The target is ferredoxin from Rhodymeniophycidae: MPKYQVTLIMPNSTATIECPDRDYILDIAEDSGIDLPYSCRVGGCYKCIGRIKDGSVNQQDQTILENKHLADNWVLTCAAYPKSNCTIITHQEDEFLN

The starting binder is a nanobody, numbered sequentially along its chain: DVQLVESGGGLVQPGGSLRLSCAYSGSLSGSYHMDWYRQAPGKERELVAGIKYIKRRSADSTNYADSVKGRFTISRDSAKNTVYLQMNSLKPEDTAVYYCNAYVLVSLTWDDYWGQGTQVTVSS

The two are predicted to dock like this:
Amino acid sequence: MPKYQVTLIMPNSTATIECPDRDYILDIAEDSGIDLPYSCRVGGCYKCIGRIKDGSVNQQDQTILENKHLADNWVLTCAAYPKSNCTIITHQEDEFLN
Amino acid sequence: DVQLVESGGGLVQPGGSLRLSCAYSGSLSGSYHMDWYRQAPGKERELVAGIKYIKRRSADSTNYADSVKGRFTISRDSAKNTVYLQMNSLKPEDTAVYYCNAYVLVSLTWDDYWGQGTQVTVSS
């Protein structure tokens, strides 16, 4: 099963998880003991939003990001599979909404 | 340590059915994937069906190779520590050794376990 290293840059720490390419980043982070923000878990709200700093994801299951947001590297971690090793800045809801 | 034992293989006529079982020993706490792979003579091992359990969602999710969709069904019975592959409408091209695979997150590391395989032969 292909898996990728996903580095999570959080407000007070940085961690790396191994996430299979068919698992959502939020789910594996939580199972690895890392608490990330969420509400819906289905890609229908902005609570879990992050920003991709490096690498790529598949977030075909998300429903609320527009093409301009995808082009600007916004990611809903509750509905994103990693497609490469990647680095994601988490806790970005306030940044997204401002 | 997790050990996997497949059973239920055999000889069946085209159009018939078989149910494969994968019994596992050890603990599958947390999130895990249980997959069935198959390998025909002279071919590479290929994914047939998978079932995953994500603890935070408390739900199973399944996936299938295109060649078996609508004919095969994967399921689990956690009380019996067993994953099943129900195979219906079997065809000669389904002939292969079928392997059970478990992929388990332990702390920050994924552990990979394989069974010994069970032969399925579809022939008249």

All structures and outcomes below were computed rather than measured, so they are plausible but untested predictions.

## Round 1: I54L

I54L, in the binder's CDR2, improved predicted binding and became the running best. Both side chains packed against D27 on a target helix, so the differences lay around them. The binder's S31 and K55 gained contacts with the target's D31, and framework L47 reached the target's R22, while H33 and R57 lost some contacts. Leucine's shape may have let the loop settle better against the helix.

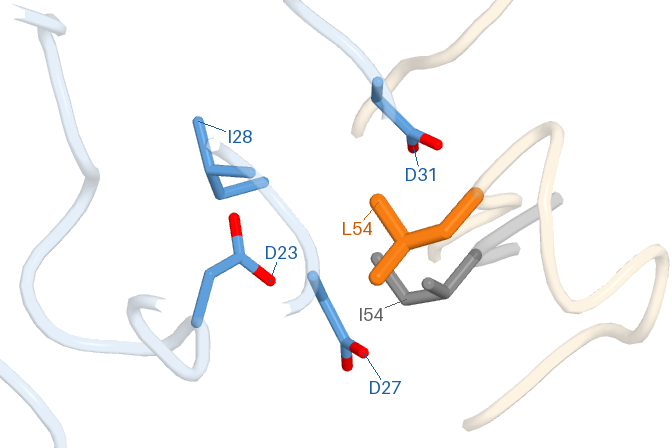
I54L beside target D23, D27, I28 and D31, with the old side chain gray, the new one orange and target residues blue. Each close-up shows one of several predicted models, with close polar atoms joined by dashes; only those that persist from model to model count as bonds in the text.

## Round 2: L108V

With L108V in CDR3, predicted binding was unchanged. Valine kept leucine's contact with the target's S32, added packing on I17 and formed a main-chain hydrogen bond with E18. These additions brought no evident benefit, and leucine stayed.

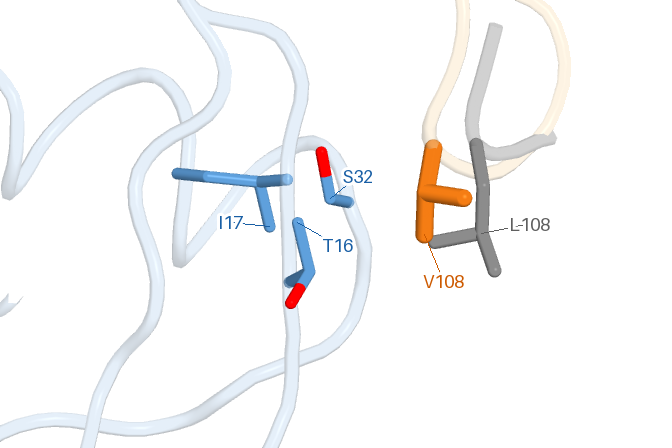
L108V with target T16, I17 and S32.

## Round 3: R56V

R56V in CDR2 was predicted to improve binding and joined the running best. Arginine had formed a salt bridge with the target's E30. Valine gave that up but lay against D27, E30 and D31, keeping a backbone hydrogen bond to D31 and adding one to R41. The binder's L54 also reached target I28, and L108 gained a main-chain bond with target E18. A compact group seated on the helix was apparently worth more than a flexible charge pair.

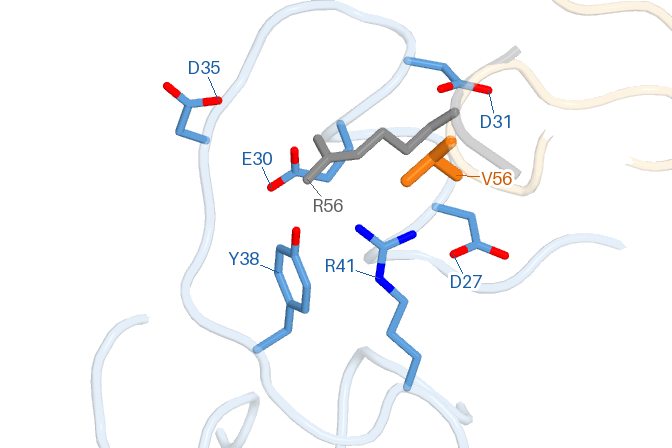
R56V with target residues including D27, E30, D31 and R41.

## Round 4: S107Y

S107Y in CDR3 left predicted binding where it was, and serine was retained. Both residues hydrogen-bonded to the target's S32 through their backbone, and the aromatic ring found no partner of its own.

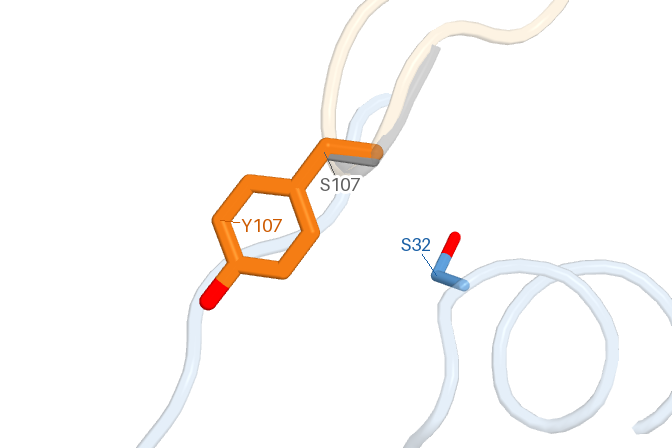
S107Y with target S32.

## Round 5: L54S

Predicted binding was sharply reduced by L54S, which was dropped. Leucine had rested on the target's D27 and I28, whereas serine only grazed D27. The binder's S31, K55 and V56 all lost contacts with target D31, and gains at R57 and L108 did not compensate. Leucine's nonpolar bulk probably supported the surrounding loop.

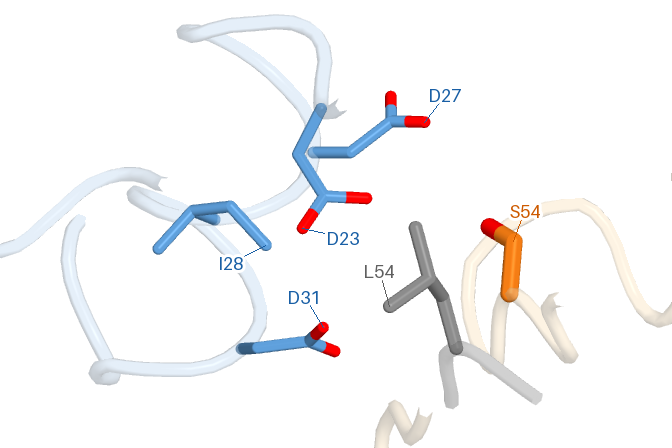
L54S with target D23, D27, I28 and D31.

## Round 6: L108N

L108N was predicted to impair binding and was set aside. Asparagine touched the target's S32 but lacked leucine's main-chain bond to E18. Elsewhere, the binder's L54 shifted from target I28 toward D23, and S31 and K55 lost contacts with D31. A polar amide may be a poor fit near the target's nonpolar I17 and I34.

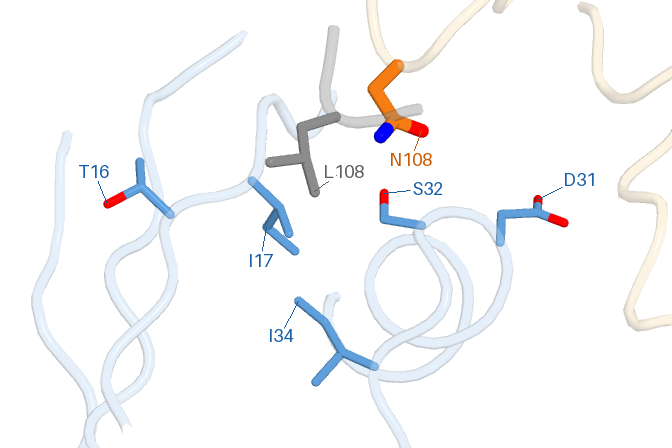
L108N with target T16, I17, D31, S32 and I34.

## Round 7: K52N

K52N in CDR2 reduced predicted binding, so lysine stayed. It had made a salt bridge with the target's D23 and a hydrogen bond to the backbone of R22. The shorter, neutral asparagine scarcely reached D23, suggesting that this position needs length, positive charge or both.

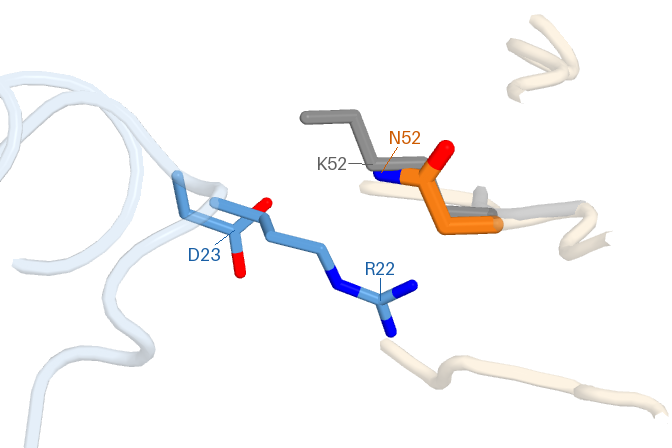
K52N with target R22 and D23.

## Round 8: L108I

Predicted binding held steady with L108I, and the edit was not kept. Isoleucine only brushed the target's T16, E18 and S32, and the main-chain bond to E18 disappeared. Since that loss cost nothing evident here, it is unlikely to explain the asparagine result alone.

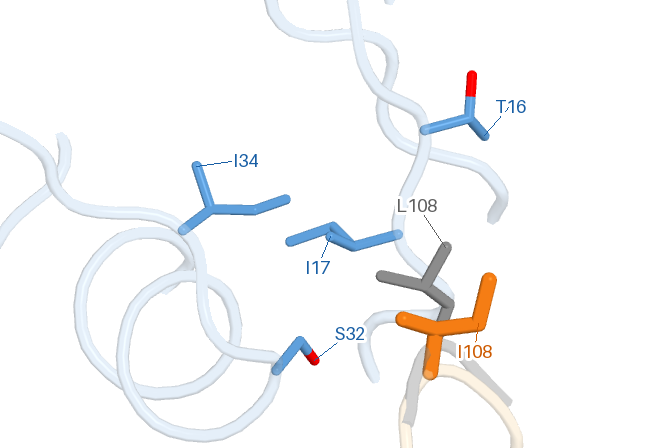
L108I with target T16, I17, S32 and I34.

## Round 9: L54V

L54V caused a large reduction in predicted binding and was discarded. Valine still packed on the target's D27 but fell short of I28, and the binder's S31 and K55 again lost contacts with D31. Being hydrophobic was evidently not enough, and leucine's extra reach seemed to matter.

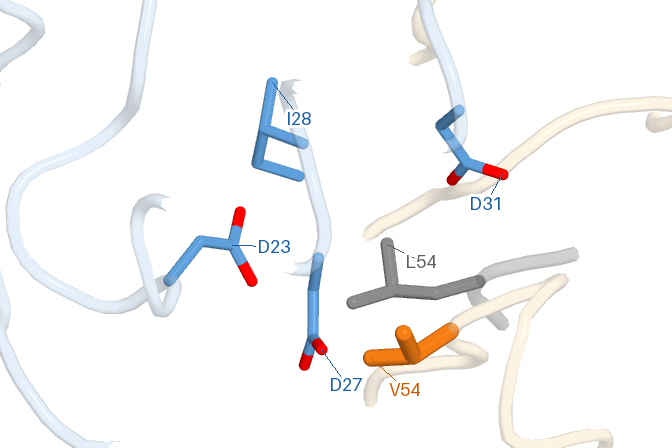
L54V with target D23, D27, I28 and D31.

## Round 10: Y103A

Y103A in CDR3 improved predicted binding and was carried into the running best. Tyrosine had packed on the target's M1 and hydrogen-bonded to its backbone, and alanine kept only the packing. However, the binder's W110 now met M1 too, while D112 gained a bond to the M1 backbone and a salt bridge with K3. R57 lost its contacts with target R41. Removing the ring probably made room for CDR3 to close around the target's N-terminus.

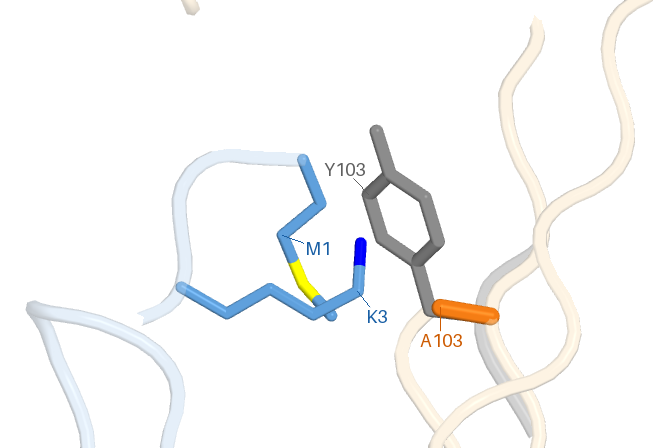
Y103A with target M1 and K3.

## Round 11: R57E

R57E in CDR2 made no appreciable difference to predicted binding, and arginine remained. Its salt bridge with the target's D27 gave way to like charges side by side, and the binder's L54 lost its packing on D27. The contacts do not explain why this was tolerated.

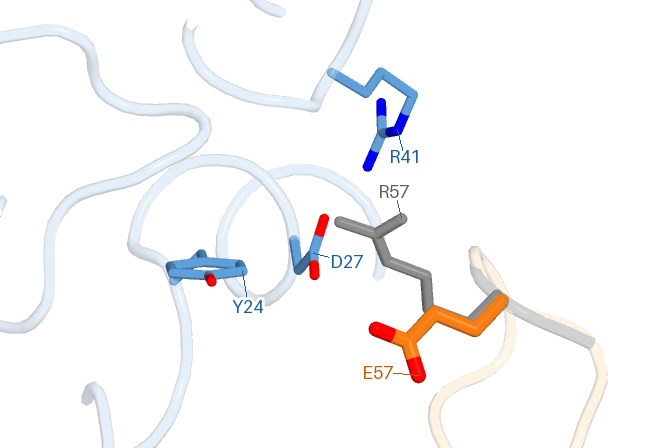
R57E with target Y24, D27 and R41.

## Round 12: L105V

Binding was predicted to weaken with L105V in CDR3, so leucine was kept. It had packed against the target's D31, which the shorter valine hardly touched. The binder's S31, K55 and V56 lost contacts with D31 as well, despite gains elsewhere. As at position 54, shortening a leucine appeared to loosen the hold on the helix.

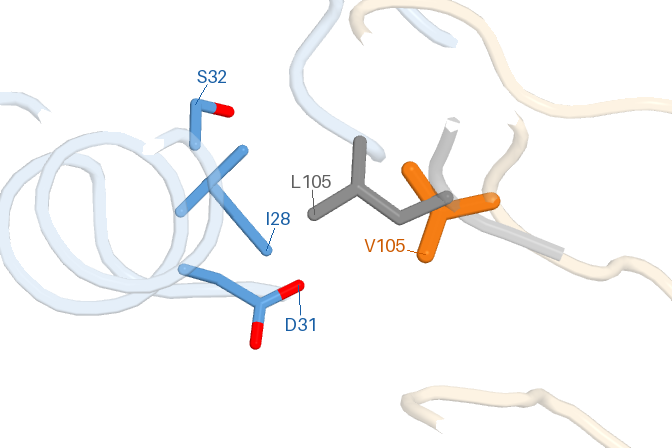
L105V with target I28, D31 and S32.

## Round 13: W110K

W110K in CDR3 was predicted to impair binding severely and was not adopted. Tryptophan had spread across the target's M1, K3, E18 and P20 and hydrogen-bonded with E18. Lysine merely packed on E18, without forming a salt bridge, and the binder's S31, H33 and L54 also lost contacts. A thin, flexible chain presumably could not replace the broad indole ring.

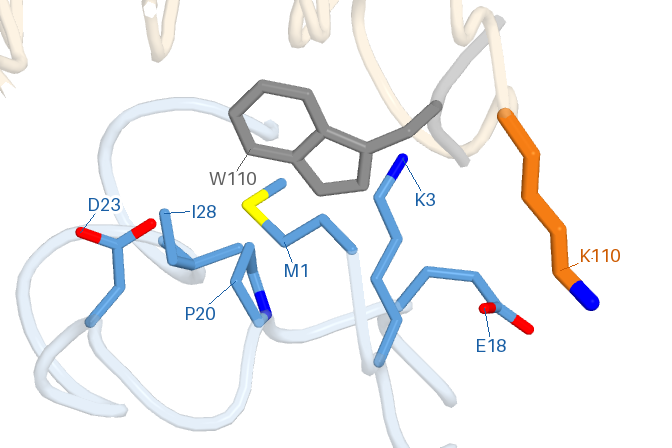
W110K with target residues including M1, K3, E18 and P20.

## Round 14: S107N

Predicted binding was unaffected by S107N, and serine stayed. Like tyrosine earlier, asparagine preserved the backbone hydrogen bond to the target's S32, consistent with a position that works through its main chain.

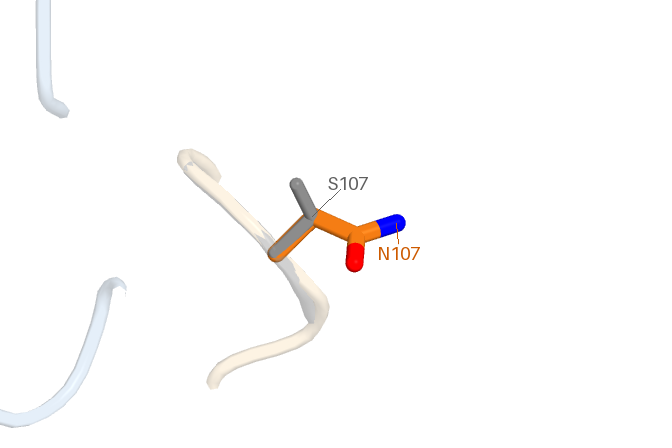
S107N, with no target residue close enough to be drawn.

## Round 15: L54S

L54S, now tried with A103 in place, again greatly reduced predicted binding and was dropped. Packing on the target's D27 and I28 shrank to a glancing contact with D27, and the binder's S31, K55 and V56 lost the same contacts with D31 as before. New contacts from R57 did not make up for it.

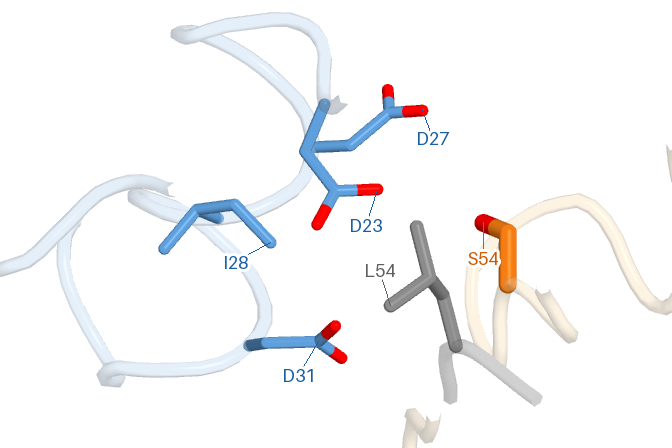
L54S with target D23, D27, I28 and D31.

## Round 16: L108M

L108M neither improved nor reduced predicted binding, and leucine remained. Methionine kept the main-chain bond with the target's E18 and added packing on I17, S32 and I34. As with valine, a nonpolar replacement was tolerated, but its extra contacts earned nothing.

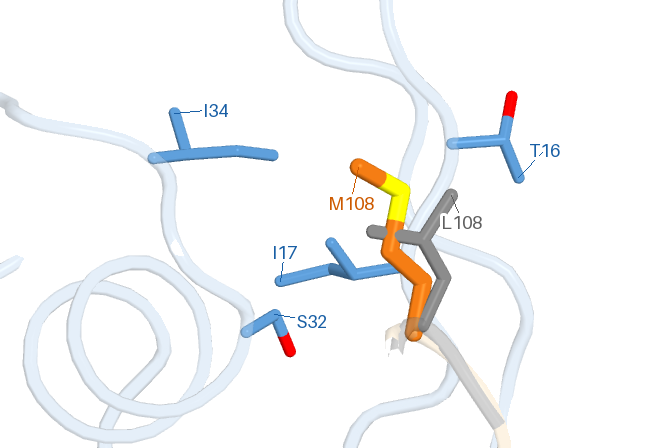
L108M with target T16, I17, S32 and I34.

## Round 17: R57K

With R57K, predicted binding was unchanged and the running best stood. Lysine preserved the salt bridge to the target's D27, though it sat near the similarly charged R41. Taken with the glutamate result, this suggests that charge at position 57 mattered little.

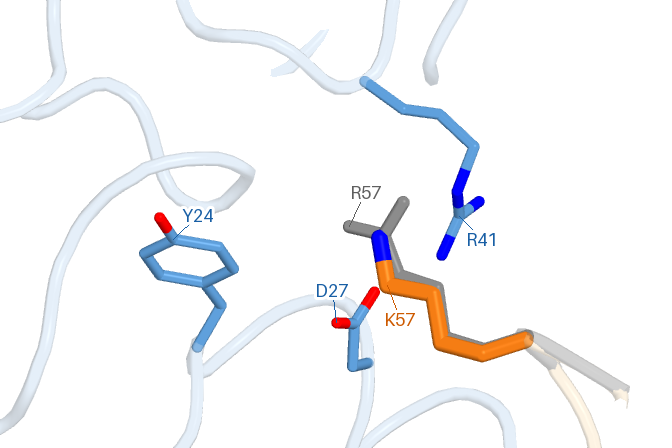
R57K with target Y24, D27 and R41.

## The best design

The best design combined I54L, R56V and Y103A. Its predicted binding was far better than the starting nanobody's, and its interface was modelled with confidence.

Its sequence is: DVQLVESGGGLVQPGGSLRLSCAYSGSLSGSYHMDWYRQAPGKERELVAGIKYLKVRSADSTNYADSVKGRFTISRDSAKNTVYLQMNSLKPEDTAVYYCNAAVLVSLTWDDYWGQGTQVTVSS

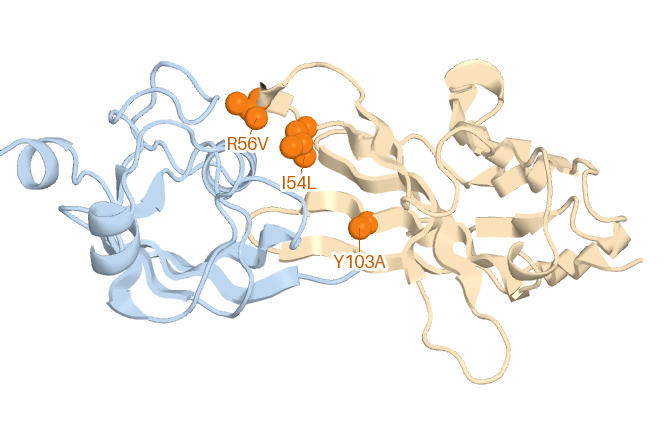
The final complex, with the target pale blue, the binder pale orange and side chains that differ from the start as orange spheres.

## What this target wants

The predictions favor well-fitted nonpolar side chains against the target helix spanning D27 to D31, acidic though it is. That means leucine at binder position 54, a compact valine at 56 and leucine at 105. They also favor tryptophan at 110 to cover the target's M1, K3, E18 and P20, a small residue at 103 beside M1, and lysine at 52 to reach D23. Position 108 accepted every nonpolar residue tried, while 57 and 107 were permissive. The salt bridges from binder D35 to target R22 and from binder D112 to target K3 were present in the final model, but neither position was edited.

The changes to avoid, by these predictions, are shortening the leucines at 54 or 105, replacing W110 with lysine, and putting asparagine at 52 or 108. Added contacts or charge pairs were an unreliable guide, whereas most edits that reduced predicted binding also loosened the binder's hold on the target's D31.